Student: The binder covers a patch of strands and loops on the 10 kDa chaperonin from Actinomycetota, where nonpolar side chains lie among charged ones.

The target is: MLRPLFDQVVIKELEPDRMRKSGLLVPQGTHDLPPNEGIVLAVGDGPPDLPDFKMPVAPGDHVVFPRSAGVWVEIEDERLLVCRVREILGIIEPVRPPDEDAG

The starting 76-residue minibinder is: NPLSGESRRERYRRLYREARPEALEVLARMQRERGMSDEKVDQAMRRLERIFALFADAPEEMMRVFRMMVEGILAQ

A model of the two together, with the target as the first chain:
Amino acid sequence: MLRPLFDQVVIKELEPDRMRKSGLLVPQGTHDLPPNEGIVLAVGDGPPDLPDFKMPVAPGDHVVFPRSAGVWVEIEDERLLVCRVREILGIIEPVRPPDEDAG
Amino acid sequence: NPLSGESRRERYRRLYREARPEALEVLARMQRERGMSDEKVDQAMRRLERIFALFADAPEEMMRVFRMMVEGILAQ
């Protein structure tokens, strides 16, 4: 398994075909291309010069990142993305249970 | 049963039910052999169903991704 350094993160991309299973092509224009999604596999220790920095993602988080993020690598036949945490656009949160009310 | 026209959601639930015991065995082993904390087991369990839903079309990847995530959790 790849262990990321500093503020880097390892992500497994969801669905090799980001278009729908129907094969429908994305409309023309780069502005219409959807961002990629993936599962965080590993998280670095943070920037070496900021010992109190808390990495904003954790293994198992479902994240969204732009097509331009990071570098793709192949490790033991797995295609993985290595990017800096700042390149991640957001974390997709699980749906809360209906009766969960903080008050 | 693929001949019954099983929906994608029905397939996902079946695959999850079949793989869940293996996933729980992985976590039990990590707790026993590598001292995985209860908190980290809880983190992995909260993600288990989500990972399986997201990789439902690639059942062989489900367990590989889960194991890779567990290694990342242990490295924290």

Tutor: It meets that patch mainly with helices 2 and 3. All structures and outcomes here are computed predictions, untested by experiment.

Student: What happens in round 1, with R64Y, M68Q and M69L in helix 3?

Tutor: Arg64 forms a salt bridge with target Glu78, Met68 lies against target Met1, Leu41 and Glu78, and Met69 against target Pro59 and Gly60. Computed binding goes down, so the start remains the running best. The binder shifts: Tyr64 touches target Glu78 and Leu80, Gln68 keeps only Leu41, and Leu69 adds Leu41. Losing the charge pair and methionine's nonpolar reach may both matter.

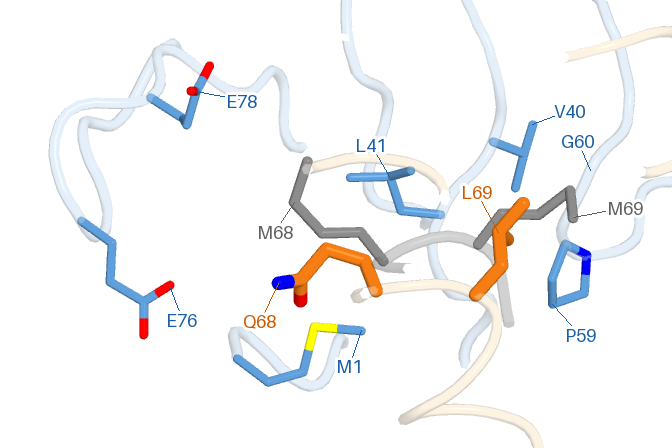
M69L and M68Q, old side chains gray and new orange, with target residues including Met1, Leu41 and Pro59 in blue. Only one of the repeated predictions is pictured each time, with dashes for its possible hydrogen bonds; some don't hold up in repeat predictions, and the text doesn't count them.

Student: And round 2, R13E with I51V?

Tutor: Neither Arg13 in helix 1 nor Ile51 in helix 2 steadily touches the target. The modelled interface improves, and both mutations are carried forward. The new residues make no steady contact either, so contacts don't explain the gain.

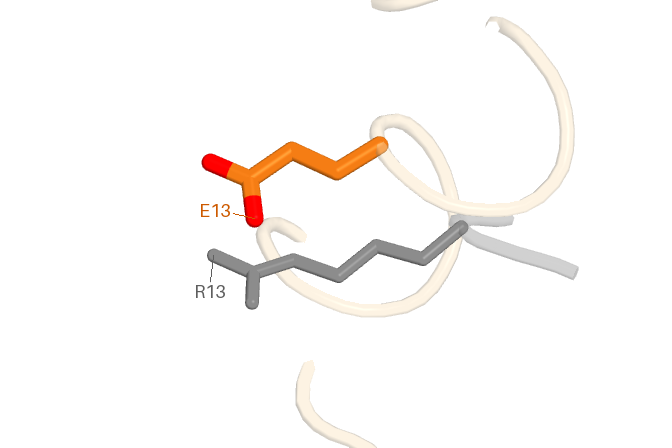
R13E, with no target residue close enough to draw.

Student: Round 3 pairs R64Y with M68L.

Tutor: These replace the bridge to target Glu78 and the methionine against target Met1, Leu41 and Glu78. Computed binding goes down sharply, and the binder has no reliable placement. Tyr64 features in both setbacks, which casts suspicion on it, but it is never tested alone.

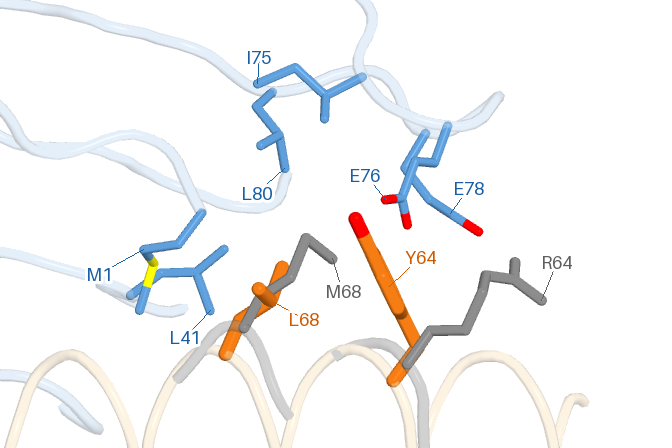
M68L and R64Y beside target Met1, Leu41, Glu78 and Leu80.

Student: What about E61M, M69F and I73L in round 4?

Tutor: In helix 3, Glu61 pairs with target Lys12 but sits near the like-charged Glu15. Met69 and Ile73 touch target Pro59, and Met69 also reaches Gly60. The modelled interface deteriorates badly, leaving the binder's position uncertain. A lost salt bridge or poorly fitting side chains could be responsible.

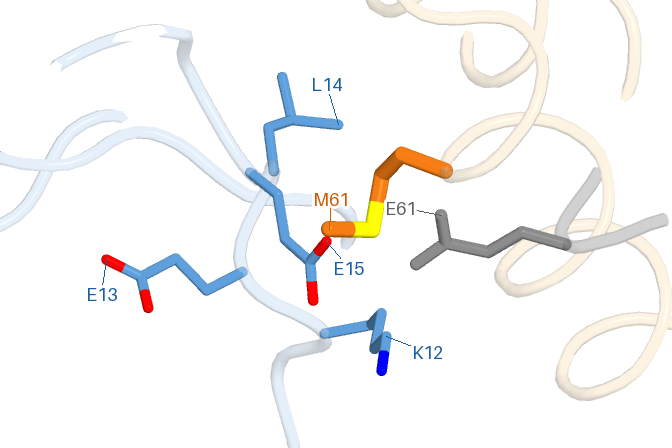
E61M, laid onto the earlier pose, near target Lys12 and Glu15.

Student: Round 5 brings R50Y and G72R.

Tutor: Arg50 in helix 2 rests against target His62 and Pro94, while Gly72 in helix 3 grazes target Leu41, Ala42 and Pro59. Computed binding goes far down, with no dependable docking. Possibly arginine finds too little room where glycine sits.

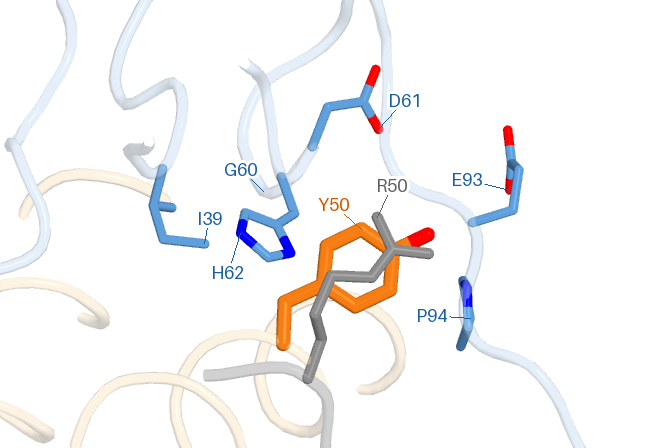
R50Y, overlaid on the earlier pose, near target His62 and Pro94.

Student: How do Y16K, K40E and R46E fare in round 6?

Tutor: These sites in helices 1 and 2 have no lasting target contact. Computed binding goes up, giving a new running best. The new residues also stay off the target, but binder Arg47 gains target Ala58 and loses its bridge to Asp61. Binder Val51 gains target Ile39 and Gly60, while binder Leu54 loses target Leu14 and Ile39. The benefit seems indirect, perhaps through altered surface charge.

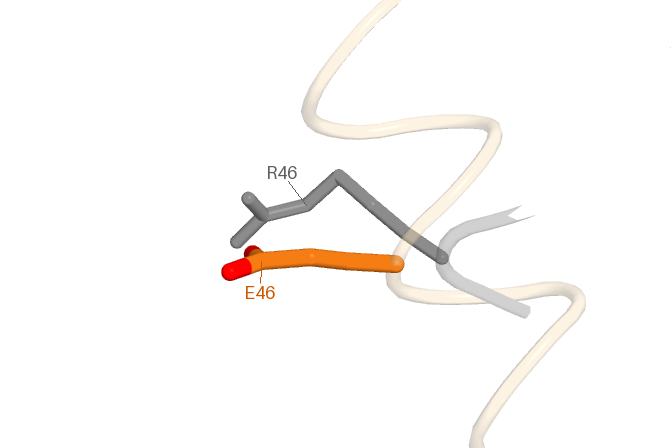
R46E, with no target residue within drawing range.

Student: Round 7 tries V51Y and F55V.

Tutor: In helix 2, Val51 sits against target Ile39 and Gly60, and Phe55 against target Leu14 and Arg18. The modelled interface deteriorates greatly, and no trustworthy arrangement emerges. Tyrosine may crowd a tight spot, while valine may fall short of phenylalanine's partners.

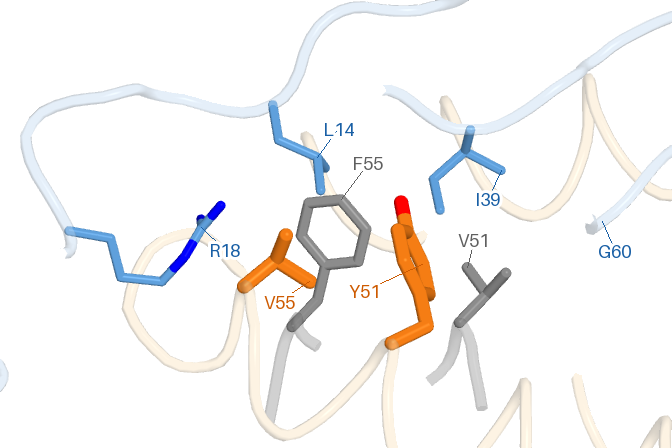
F55V and V51Y with target Leu14, Arg18, Ile39 and Gly60.

Student: And L54Y with F55Q, in round 8?

Tutor: Leu54 touches target His62, and its backbone hydrogen-bonds to target Arg18. Phe55 covers target Leu14 and Arg18. Down goes computed binding, by a wide margin, with no clear placement. Both replacements add polarity, which probably suits the area around target Leu14 poorly.

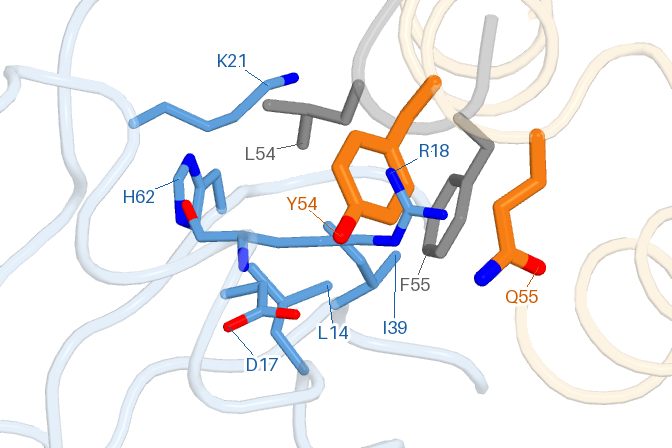
L54Y and F55Q, laid onto the earlier pose, near target Leu14, Arg18 and His62.

Student: Round 9 combines L54N, D57R and Q76Y.

Tutor: Leu54 has those same partners. In the binder's loops, Asp57 bridges to target Arg18, and Gln76 brushes target Val43 and Asp45. The modelled interface deteriorates severely, and the pose is uncertain. Reversing the charge beside target Arg18 plausibly turns attraction into repulsion, though the other mutations may contribute.

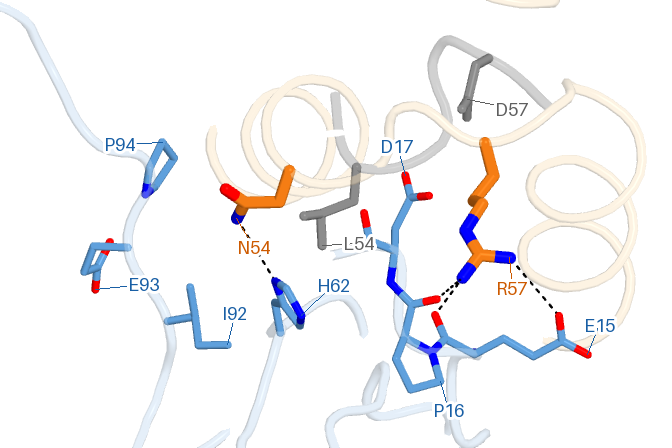
L54N and D57R with target Glu15, Asp17 and His62.

Student: What do R8A and L48F do in round 10?

Tutor: Arg8 in helix 1 and Leu48 in helix 2 lack steady target contacts. The modelled interface improves, and both mutations join the running best. Neither new residue engages the target, but binder Arg47 regains its bridge to target Asp61, and binder Leu54 trades target His62 for Leu14. Phe48 might adjust how the helices pack, though its effect cannot be separated from Ala8's.

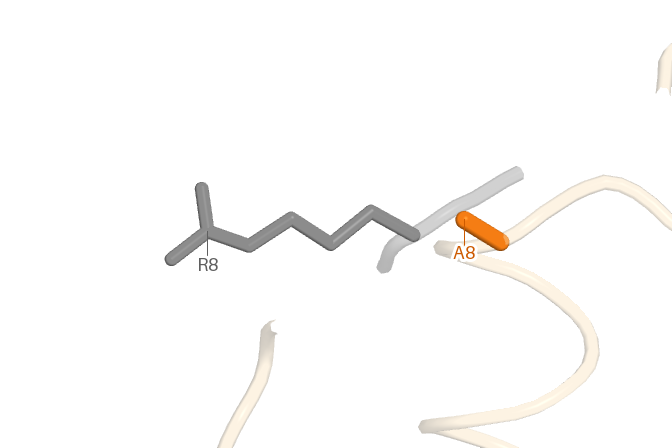
R8A, with the old binder laid onto the new pose and no target residue close enough to draw.

Student: Round 11 has A58I and I73T.

Tutor: The binder's loop residue Ala58 skims target Arg18, and its Ile73 leans on target Pro59. Computed binding goes down steeply, without a settled pose. Threonine may cover the proline less well, or isoleucine may crowd the loop.

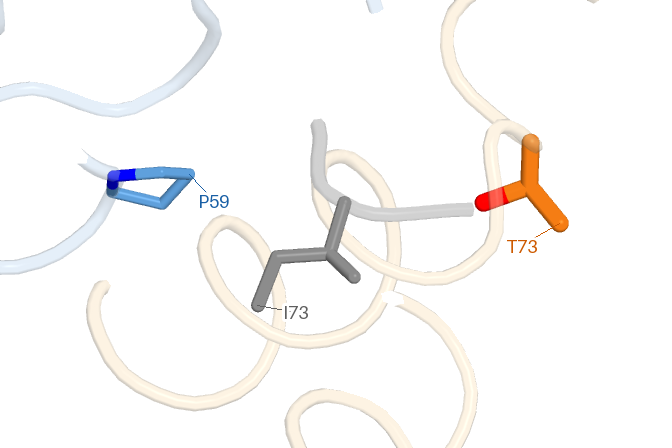
I73T, overlaid on the earlier pose, beside target Pro59.

Student: What of round 12, R47K and V51I?

Tutor: Arg47 lies along target Ala58, Gly60 and Asp61, pairing with the aspartate, and Val51 meets target Ile39 and Gly60. The modelled interface deteriorates markedly. Lys47 keeps the salt bridge and Gly60 but loses the other packing, and Ile51 only grazes Ile39. Even conservative swaps can be costly, so shape appears to matter beyond charge and hydrophobicity.

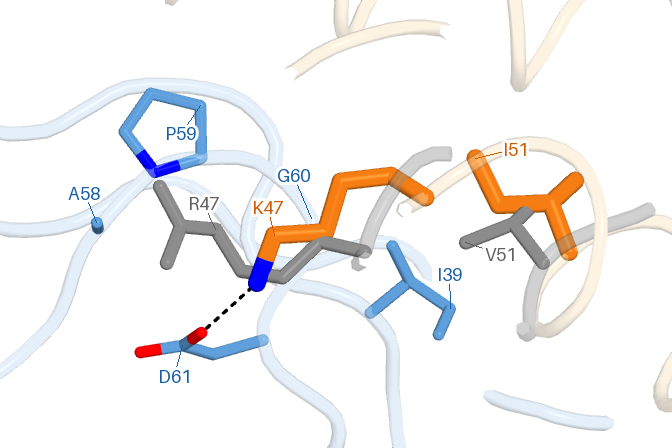
R47K and V51I with target Ile39, Ala58, Gly60 and Asp61.

Student: Round 13 puts R47K with V51S and M69F.

Tutor: All three original residues meet target Gly60, with Arg47 and Val51 also holding the partners just described. Computed binding goes down heavily, and the binder cannot be placed with confidence. Glycine has no side chain, so a close fit against its backbone may depend on these particular shapes.

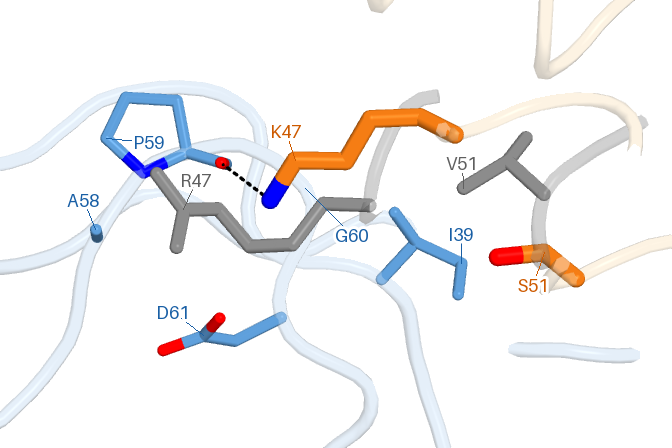
R47K and V51S near target Ile39, Gly60 and Asp61.

Student: And round 14, with L54R, R64K and V65D?

Tutor: Leu54 touches target Leu14 and Ile39, Val65 in helix 3 shares Ile39, and Arg64 pairs with target Glu78. There is a large deterioration in the modelled interface, with no reliable docking. Burying two charges against nonpolar side chains is a likely cost.

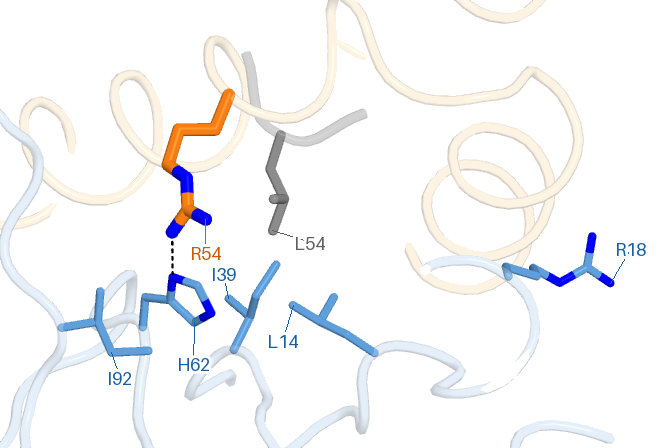
L54R among target Leu14, Arg18, Ile39 and His62.

Student: Round 16 aside, how does round 15 go, with R47Y and F55Y?

Tutor: Arg47 bridges to target Asp61, and Phe55 rests on target Leu14 and Arg18. Computed binding goes a long way down, leaving no credible pose. Tyr47 cannot supply the positive charge, and Tyr55 might bury a hydroxyl; either could account for it.

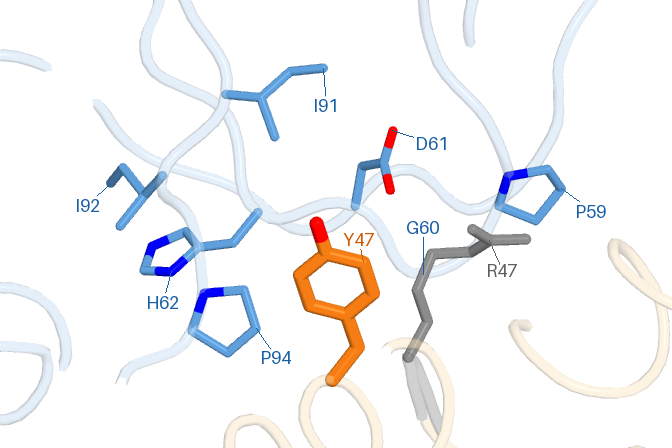
R47Y near target Gly60, Asp61 and His62.

Student: Round 16 makes V51N, L54D and A75S.

Tutor: Val51 and Leu54 cover target Ile39, Gly60 and Leu14 between them, while Ala75 in helix 3 just reaches target Arg3. The modelled interface deteriorates sharply. The binder shifts, Asn51 hydrogen-bonds to the backbone of target Gly60, Asp54 has no steady partner, and Ser75 brushes target Met1. Contacts appear at target Val43 and Lys54, but binder Arg47 and Phe55 lose packing. The new contacts apparently cannot replace the nonpolar fit.

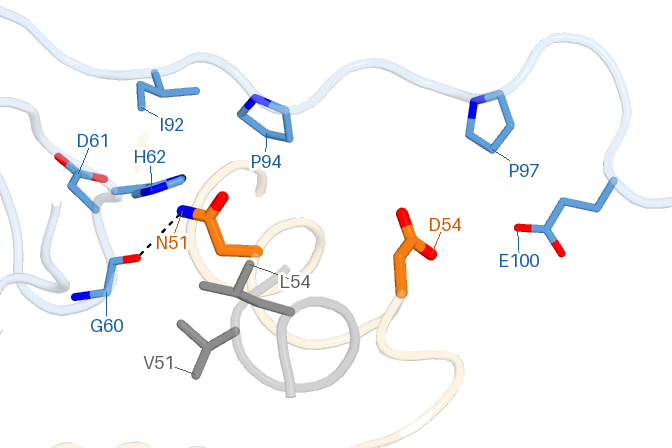
V51N and L54D with target Gly60, Asp61 and His62.

Student: Which design is best overall?

Tutor: The one from round 10, carrying R8A, R13E, Y16K, K40E, R46E, L48F and I51V. Its computed binding is far above the start's, and its interface is confidently predicted.

Its sequence is: NPLSGESARERYERLKREARPEALEVLARMQRERGMSDEEVDQAMERFERVFALFADAPEEMMRVFRMMVEGILAQ

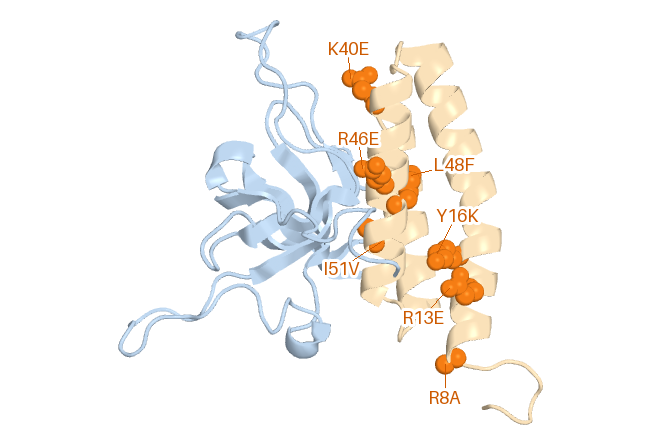
The whole final complex, target pale blue and binder pale orange, with side chains that differ from the start as orange spheres.

Student: So what does this target want from a binder?

Tutor: The predictions favor a nonpolar centre: compact Val51 against target Ile39 and Gly60, with binder Leu54, Phe55 and Val65 covering target Leu14 and Ile39. Along helix 3, they favor flexible Met68 against target Met1, Lys12, Leu41 and Glu78, Met69 on target Gly60, and Ile73 on target Pro59. Around these, binder Arg47, Asp57 and Arg64 pair with target Asp61, Arg18 and Glu78, respectively.

They disfavor polar or charged residues in the centre, extra bulk at binder position 51, and broken charge pairs, although grouped mutations leave individual blame uncertain. Every predicted gain comes from mutating positions that have no steady target contact beforehand, while keeping the residues that already carry the interface.